# Antibody Fv substitutions against a DsrE family protein

The target was a DsrE family protein from Candidatus Lambdaproteobacteria.

Target sequence (residues named without a prefix): MKLGILVVNGDQKNHLEGLARAALERGWSVKVFLNDDGVRLLEDPLLPELAQAGAGISFCETSARSLKIALEKVPRSLKRGTQLQHAMLHQFSDQIVVL

Starting Fv (heavy chain H: and light chain L:, each numbered sequentially): VH: EVQLLESGGGLVQPGGSLRLSCAASGFDFKEYAMSWVRQAPGKGLEWVSAILGRLGLTYYADSVKGRFTISRDNSKNTLYLQMNSLRAEDTAVYYCVKDLKILGWYFDRDAPSWGRGTTVTVSS VL: QSVLTQPPSVSEAPGQRVTIACSGSSSDFEDKDVSWYQQLPGKAPTLLIYYNDKRPSGVSDRFSGSKSGTSASLAISGLQSEDEADYYCAASDDSRLSYVFGGGTKVTVL

Predicted structure:
């Protein structure tokens, strides 16, 4: 199963962890897109752990710049998304959860 | 202030076992990945193992894979390294390291913190 | 297995500038970010530089880093006796939790 998680609220860290962990434990493919306020999680230690556990992480660069996220502190290899990355989450996923 | 205090080092014969501990304080332990790094006498640094904070996934250098087991107890803020089948080349100072930044995600004033180390000597 | 190569030692007089090179052996080194650590005699290492050229808070601007192609460099300007230490470059692997240190460079202040 392919699960997409769209995070628009940066206060949803615990729900993101719970959903992503449960899906990864079941052997599902997981992608996470951080948008709007959700990009605040780029500064959270959970995100590198989820990426290492196999989740595909991407984020809206426009949202991150608007919230003045220190992008120099984020790996250059992390996918920086646009509307295309958001649309690709829908094409990838069998199910999408919005947080 | 971040504090990391390693213990459990000592003298052991080849083939023996030791368990290292690292007592952590001054930060939210469960949020951060932890690593062990060792330094043989007169030699450079060698990364040994890491364990993720919340997800708890574990990783090992090839030189120790199958012999060493990293673990953590988040309720006790303690990191462990179980070392089995010890060899002379495992002789080193072992450092506990908070957030070695293996994935390269850095934030201001969030540099990795290192303990003072504990010495393991494997000798006949 | 990745290898990071450093000169074994460098020396310079107080007040002068010293430069330490770090070379990667793998083809993907150009895409990796380099960190630098200082280890004073008998002490644990401390971070001086991350992301090739960034300094953590509290690290003197006498320390600077750069990276071009397959080589990274640490420079120490205004060399002082307290800078006598071993210096290590390091690089991470984004796809695996793996960290590689260079062999270390001893800096001696004459």
């Amino acid at each position: 199963m392919k699960l997409g998680i769209l995070v628009v609220n940066g206060d949803q860290k615990n729900h993101l962890e719970g959903l992503a962990r449960a899906a990864l434990e079941r052997g599902w493919s997981v992608k996470v897109f951080l948008n709007d306020d959700g990009v605040r999680l780029l500064e959270d230690p959970l995100l590198p752990e989820l990426a290492q556990a196999g989740a595909g992480i991407s984020f809206c660069e426009t949202s991150a710049r608007s919230l003045k996220i220190a992008l120099e502190k984020v790996p250059r290899s992390l996918k920086r998304g646009t509307q295309l990355q958001h649309a690709m989450l829908h094409q990838f996923s069998d199910q999408i959860v919005v947080l | 202030e971040v504090q990391l205090l390693e213990s459990g080092g000592g003298l052991v014969q080849p083939g023996g076992s030791l368990r290292l501990s690292c007592a952590a304080s001054g930060f939210d332990f469960k949020e951060y990945a932890m690593s062990w790094v060792r330094q043989a006498p007169g030699k450079g640094l060698e990364w040994v193992s890491a364990i993720l904070g919340r997800l708890g996934l574990t990783y090992y250098a090839d030189s120790v894979k199958g012999r060493f087991t990293i673990s953590r107890d988040n309720s006790k803020n303690t990191l462990y390294l179980q070392m089995n089948s010890l060899r002379a080349e495992d002789t080193a100072v072992y450092y506990c390291v908070k957030d070695l930044k293996i994935l390269g995600w850095y934030f201001d004033r969030d540099a990795p913190s290192w303990g003072r180390g504990t010495t393991v000597t494997v000798s006949s | 297995q990745s290898v990071l190569t450093q000169p074994p030692s460098v020396s310079e007089a107080p007040g002068q500038r010293v430069t330490i090179a770090c070379s990667g052996s793998s083809s993907d080194f150009e895409d990796k970010d380099v960190s630098w650590y200082q280890q004073l005699p008998g002490k644990a290492p401390t971070l001086l530089i991350y992301y090739n050229d960034k300094r953590p808070s509290g690290v003197s601007d006498r320390f600077s880093g750069s990276k071009s192609g397959t080589s990274a460099s640490l420079a120490i300007s205004g060399l002082q006796s307290e800078d006598e230490a071993d210096y290590y470059c390091a690089a991470s692997d984004d796809s695996r939790l793996s960290y590689v240190f260079g062999g270390g460079t001893k800096v001696t202040v004459l």

All structures and effects on binding described here were computational predictions, not measurements.

## H:G53N + H:L57F

The first variant changed two residues in CDR-H2. H:Gly53 made a backbone hydrogen bond to the target's Glu49, and H:Leu57 rested against Ala53.

The pair was strongly disfavored by the calculation, and the starting design remained the incumbent. The variant could not be placed reliably on the target, leaving no new contacts to interpret. Glycine fits tight spaces and backbone shapes that other residues tolerate less well, so its loss was a plausible cause, but this variant could not separate the two substitutions.

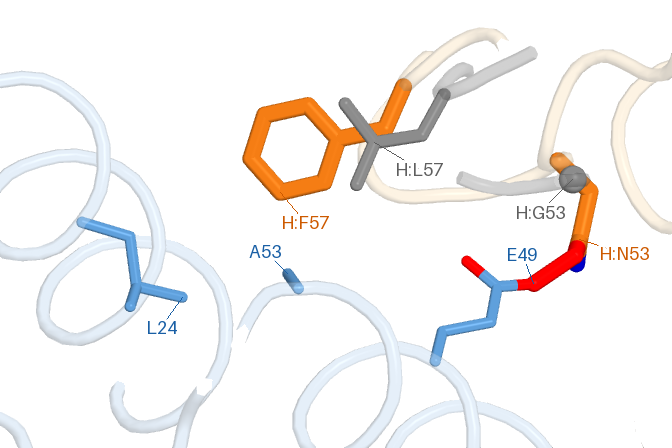
H:G53N + H:L57F beside Leu24, Glu49 and Ala53, with old side chains in gray, new ones in orange and target residues in blue. The close-ups each come from a single predicted structure, whose polar contacts are dashed; some don't hold up in repeat predictions, and the text doesn't count them.

## H:R54D

H:Arg54, also in CDR-H2, formed a salt bridge with Glu17 and a hydrogen bond with Asn14, while its backbone bonded to Arg21 and Glu49. It also lay against Lys13, despite their shared positive charge.

Aspartate brought a large predicted loss, again without a trustworthy model of the complex. A short, negative side chain might have suited Lys13, but it could not replace the salt bridge and would probably have been repelled by Glu17 and Glu49.

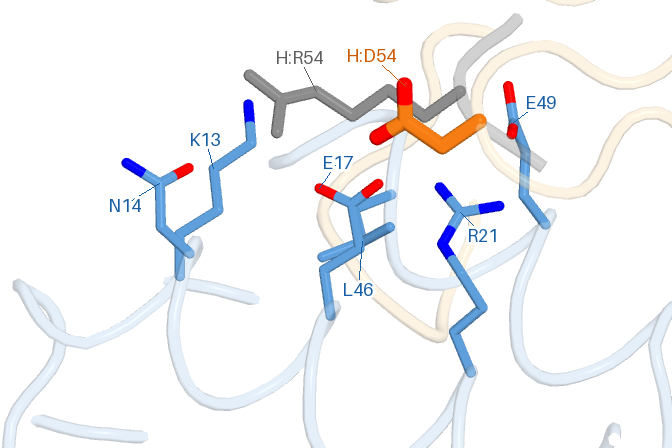
H:R54D laid onto the incumbent's pose, among Lys13, Asn14, Glu17, Arg21, Leu46 and Glu49.

## L:R96S

This substitution exchanged a long, charged residue in CDR-L3 for a small, polar one. L:Arg96 had no consistent contact with the target.

Predicted affinity was essentially unchanged, and the incumbent stayed. Serine did not engage the target either, which suggested that neither size nor charge mattered much here.

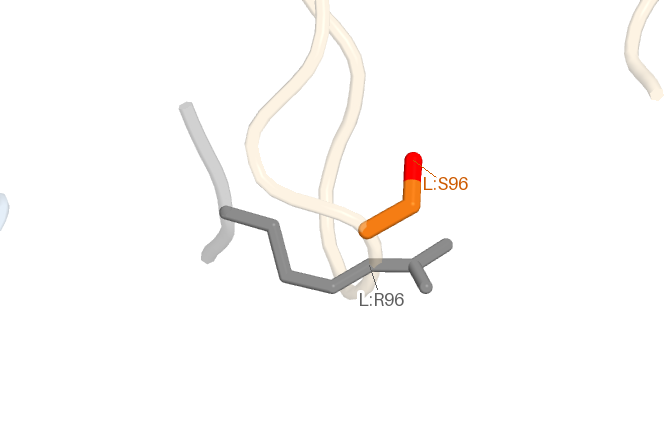
L:R96S, with the old binder laid onto the new pose and no target residue near enough to draw.

## H:W105F

In CDR-H3, H:Trp105 lay against a hydrophobic patch made of Leu42, Leu47, Pro48, Pro75 and Leu78. Phenylalanine offered a smaller aromatic ring.

The variant was predicted to bind more tightly and became the incumbent. H:Phe105 still touched Pro75 but otherwise sat against Glu43, Ile69, Ala70, Lys73 and Val74. Meanwhile, Lys73 lost its salt bridge with H:Asp108 and its contacts with L:Tyr51. The smaller ring may have been easier to accommodate, although with so much rearranged, no single contact explained the result.

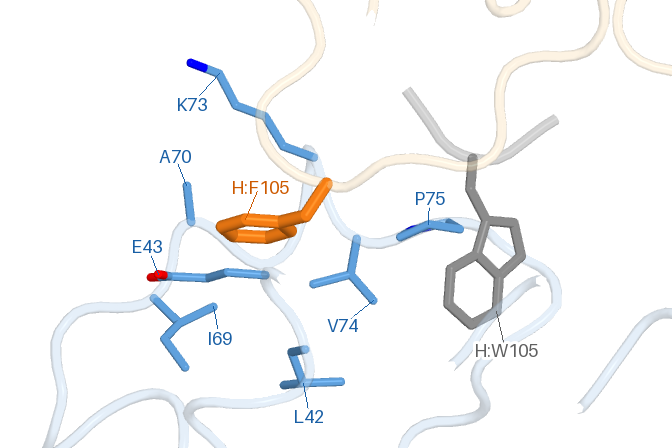
H:W105F, with the old binder laid onto the new pose, near Leu42, Glu43, Ile69, Ala70, Lys73, Val74 and Pro75.

## H:L55M

H:Leu55 in CDR-H2 touched Glu49 and Leu50 in the incumbent, and its backbone hydrogen-bonded to Glu49.

Methionine gave a predicted gain and was carried forward. It kept those interactions and also reached Arg21. A longer, more flexible nonpolar side chain might have settled well along the arginine's hydrocarbon stem. That explanation was tentative, since leucine had also touched Arg21 in the starting design.

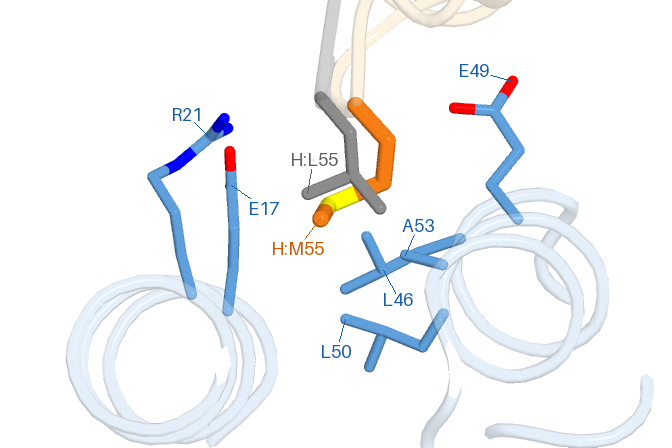
H:L55M among Glu17, Arg21, Leu46, Glu49, Leu50 and Ala53.

## H:R54Y + H:D110E

H:Arg54 still held its salt bridge to Glu17 and its hydrogen bond to Asn14, and now also touched Leu46. H:Asp110, in CDR-H3, made no lasting contact with the target.

Predicted affinity was much lower, so neither substitution was kept. H:Tyr54 preserved the backbone bonds, hydrogen-bonded to Lys13 and lay against Glu17, Pro45, Leu46 and Glu49, while H:Glu110 stayed out of contact. The Fv moved on the target, and H:Lys30 picked up a salt bridge to Glu17 while coming close to the like-charged Arg21. Losing the arginine's polar interactions was the likeliest cause, though an indirect effect of H:D110E could not be excluded.

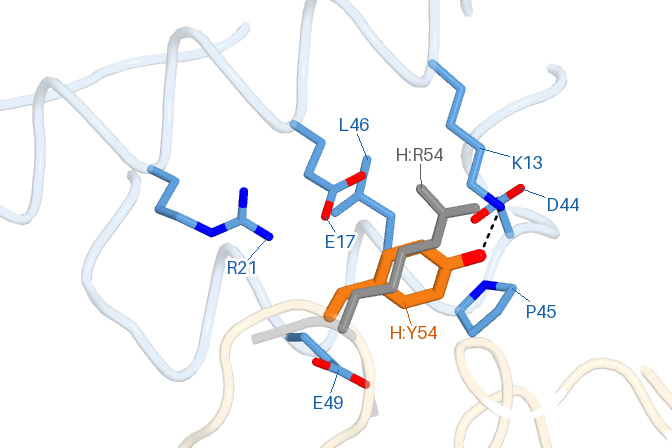
H:R54Y among Lys13, Glu17, Arg21, Asp44, Pro45, Leu46 and Glu49.

## H:M55L + H:K101L

This variant put leucine back at H:55, where methionine touched Arg21, Glu49 and Leu50. It also replaced H:Lys101, a CDR-H3 residue with no regular target partner.

The combination was favored by the calculation and took over as the incumbent. H:Leu55 made the same contacts as methionine, and H:Leu101 did not settle against the target. Elsewhere, H:Phe105 gained Leu78 and let go of Glu43, Asp44 and Pro45, while H:Phe107 reached Asp44 and H:Tyr59 met Gln52.

With H:55 restored, this design differed from the earlier H:W105F incumbent only by H:K101L, which pointed to that substitution as the useful one. Its effect was presumably indirect, perhaps through the shape of CDR-H3.

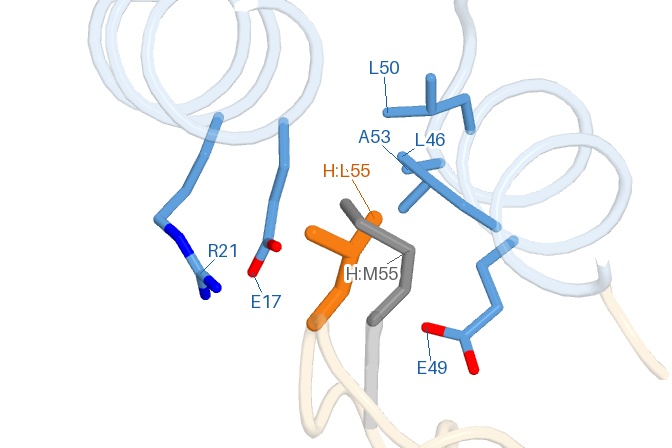
H:M55L among Glu17, Arg21, Leu46, Glu49, Leu50 and Ala53.

## L:K32L

The next variant made the same lysine-to-leucine exchange in CDR-L1. L:Lys32 had no persistent contact with the target.

The calculation was indifferent, and the substitution was not retained. Leucine also stayed clear of the target. The Fv repositioned, with H:Leu55 gaining a backbone bond to Arg21 and both H:Leu103 and H:Phe105 leaving Pro48. These changes may simply have offset one another.

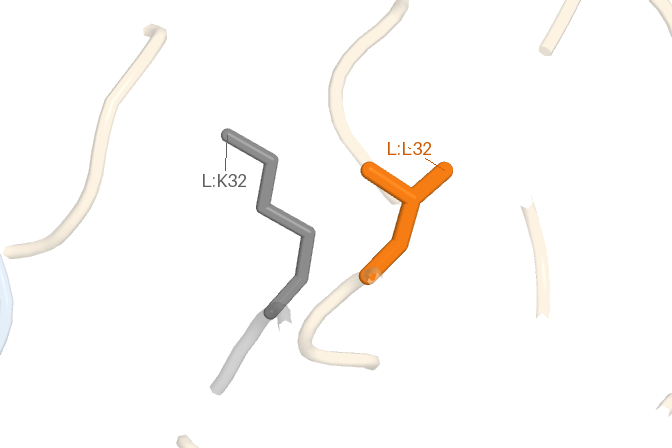
L:K32L, with no target residue close enough to be shown.

## H:D108F

In the incumbent, H:Asp108 of CDR-H3 once again lay against Lys73 and formed a salt bridge with it.

With phenylalanine there, the Fv was predicted to bind more weakly, and the incumbent stood. The ring touched a broad surface of Leu42, Glu43, Ile69, Ala70, Lys73 and Val74, but the salt bridge was gone. H:Arg109 also lost its hydrogen bond to the Glu43 backbone, and H:Leu103 left Pro48. The added nonpolar contact, even with new hydrogen bonds to Gln52 elsewhere, apparently did not compensate.

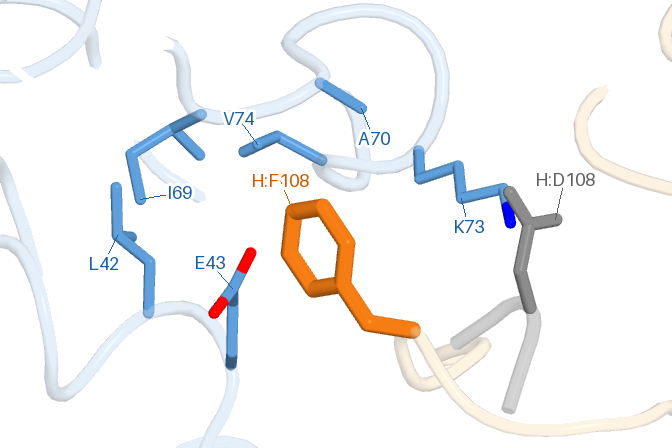
H:D108F, with the old binder laid onto the new pose, near Leu42, Glu43, Ile69, Ala70, Lys73 and Val74.

## H:F105R + L:L97P

By this stage H:Phe105 sat on Leu47, Pro48, Pro75 and Leu78, much as the original tryptophan had. L:Leu97, in CDR-L3, touched Gln52.

The result was a predicted loss, and both substitutions were dropped. H:Arg105 only grazed Pro45, Pro48, Lys73 and Pro75, and L:Pro97 made faint contact with Gln52. H:Tyr32 also came away from Pro45. A charged group would be a poor match for the leucine and proline patch, but proline could also have distorted CDR-L3, so the cause remained uncertain.

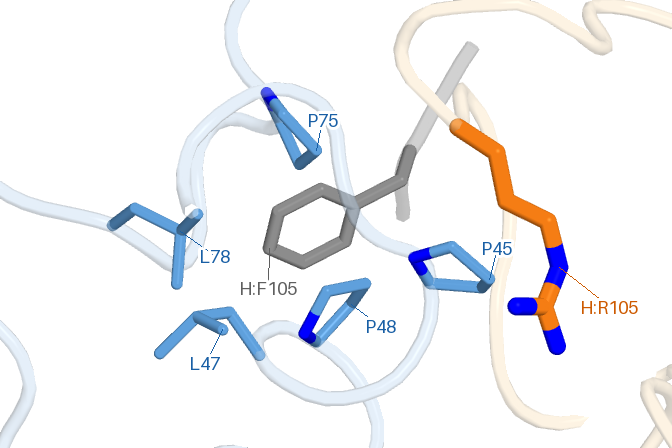
H:F105R near Pro45, Leu47, Pro48, Pro75 and Leu78.

## H:R54W + H:F107L

Here tryptophan replaced H:Arg54, the partner of Asn14 and Glu17. Leucine replaced H:Phe107, which covered Glu43, Asp44, Pro45 and Pro48 from CDR-H3.

This variant was disfavored by the calculation and set aside. H:Trp54 kept the backbone bonds and lay against Lys13, Glu17, Leu46 and Glu49, but lacked the salt bridge and the Asn14 bond. H:Leu107 kept the phenylalanine's contacts except for Pro48. Either substitution could have contributed, although the result fit the earlier signs that H:54 needed arginine's charge and hydrogen bonding.

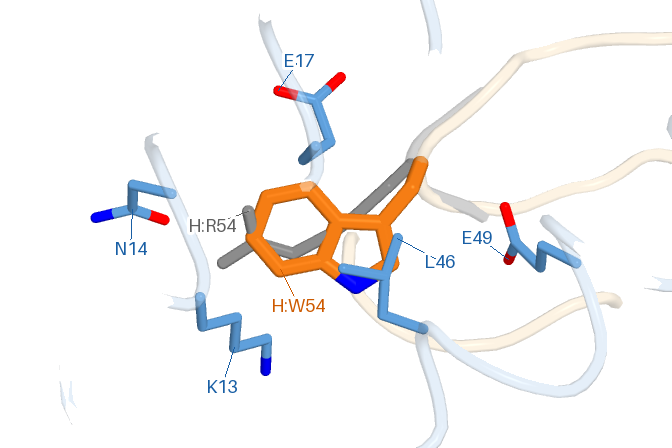
H:R54W among Lys13, Asn14, Glu17, Leu46 and Glu49.

## H:L103W

H:Leu103, in CDR-H3, nestled against Pro48, Glu49 and Gln52. Tryptophan was a much bulkier hydrophobic alternative.

Predicted affinity was lower, leaving the incumbent in place. H:Trp103 found no stable contact with the target, and H:Phe105 lost Pro48 and Leu78 while gaining Lys73. The ring was probably too large for the leucine's space and disturbed the rest of the loop.

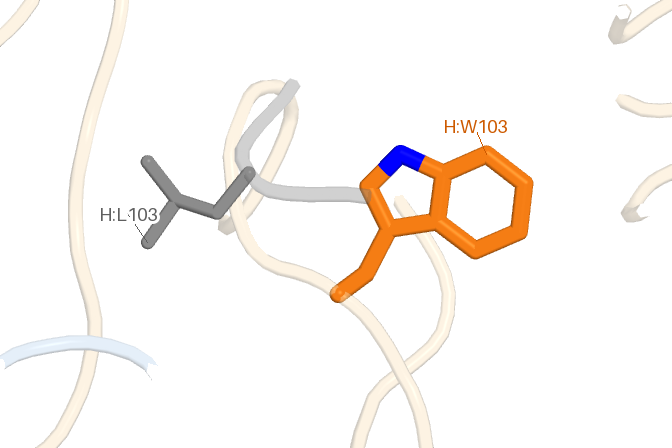
H:L103W, with the old binder laid onto the new pose and no target residue within drawing range.

## L:D33E

L:Asp33 in CDR-L1 formed a salt bridge with Arg76, on a target loop. Glutamate kept the charge and added one methylene group.

There was no clear predicted gain or loss, and aspartate was retained. L:Glu33 lay along Arg76 and hydrogen-bonded to its backbone in place of the salt bridge. The two ways of engaging this arginine seemed about equivalent.

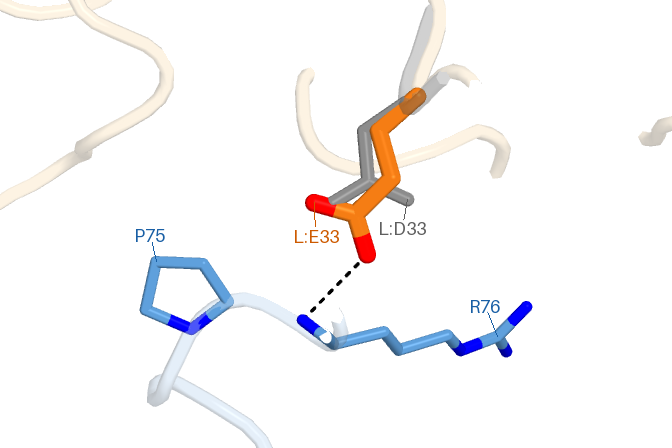
L:D33E beside Pro75 and Arg76.

## L:L97F

This variant changed L:Leu97 alone, putting an aromatic ring where leucine had touched Gln52.

It was predicted to bind about as tightly as the incumbent and was not adopted. L:Phe97 only brushed Gln52, so close contact there appeared to matter little. That made the weakened Gln52 contact an unlikely explanation for the H:F105R + L:L97P result, though proline's backbone effect remained possible.

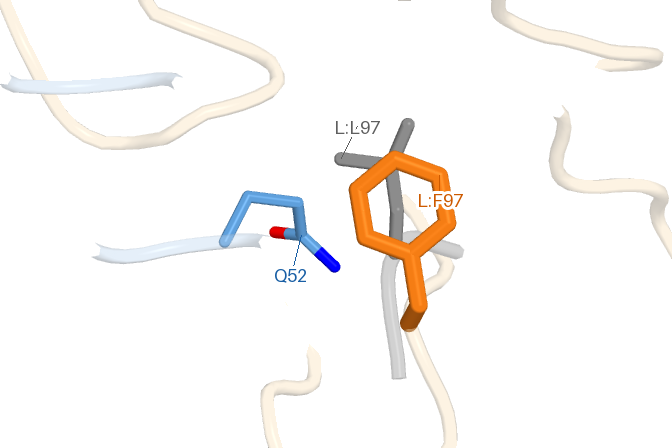
L:L97F next to Gln52.

## H:L57F

H:Leu57 still rested on Ala53. This time it was changed to phenylalanine with H:Gly53 left intact.

The calculation rated the two designs about equally, and leucine stayed. H:Phe57 kept Ala53 and extended to Leu24 and Glu25, while L:Tyr51 lost its hydrogen bond to the Lys73 backbone. There was evidently room for the ring, but no net benefit. This tolerance implicated H:G53N in the first variant's large predicted loss, although the background had changed since then.

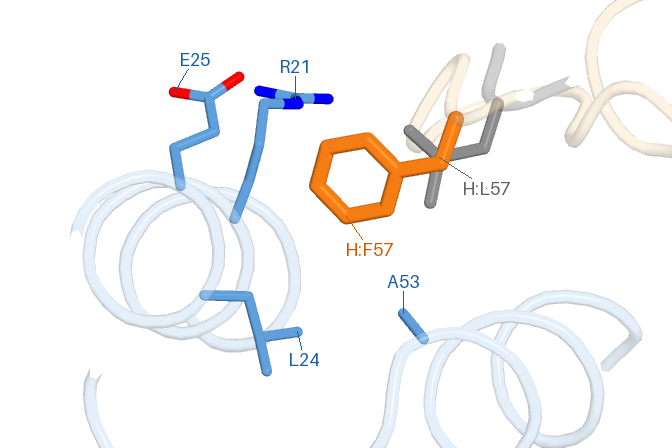
H:L57F near Arg21, Leu24, Glu25 and Ala53.

## The best design

The best design was the incumbent established by H:M55L + H:K101L. Its net changes from the start were H:K101L + H:W105F. Its predicted affinity was much higher than that of the starting Fv, and its interface was modelled with confidence.

Final Fv: VH: EVQLLESGGGLVQPGGSLRLSCAASGFDFKEYAMSWVRQAPGKGLEWVSAILGRLGLTYYADSVKGRFTISRDNSKNTLYLQMNSLRAEDTAVYYCVKDLLILGFYFDRDAPSWGRGTTVTVSS VL: QSVLTQPPSVSEAPGQRVTIACSGSSSDFEDKDVSWYQQLPGKAPTLLIYYNDKRPSGVSDRFSGSKSGTSASLAISGLQSEDEADYYCAASDDSRLSYVFGGGTKVTVL

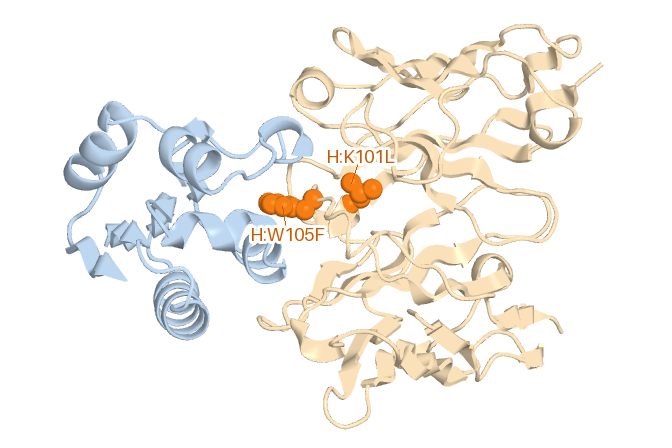
The final complex, with the target in pale blue, the Fv in pale orange and the side chains that differ from the start as orange spheres.

## What this target wants from a binder

The predictions favored an interface carried mainly by two heavy-chain loops. In CDR-H2, they favored arginine at H:54, bonded to Glu17 and Asn14, with the backbone of H:53 to H:55 hydrogen-bonding to Glu49. Glycine was the safer choice at H:53, and leucine and methionine both suited H:55.

In CDR-H3, they favored moderately sized hydrophobic residues around Pro48: leucine at H:103, and phenylalanine over tryptophan at H:105, facing Leu47, Pro75 and Leu78. The best design also kept phenylalanine at H:107, which was never varied alone. Aspartate at H:108 complemented Lys73, and leucine appeared preferable to lysine at H:101 despite making no steady contact of its own.

The light chain was more permissive. Either acidic residue served at L:33 opposite Arg76, and the single substitutions at L:32, L:96 and L:97 made little predicted difference.

The predictions argued against acidic or aromatic replacements for H:Arg54, extra bulk at H:103, trading H:Asp108 for a ring and, less certainly, a positive charge at H:105. Larger side chains that touched more of this target did not reliably raise predicted affinity, especially when they displaced a salt bridge.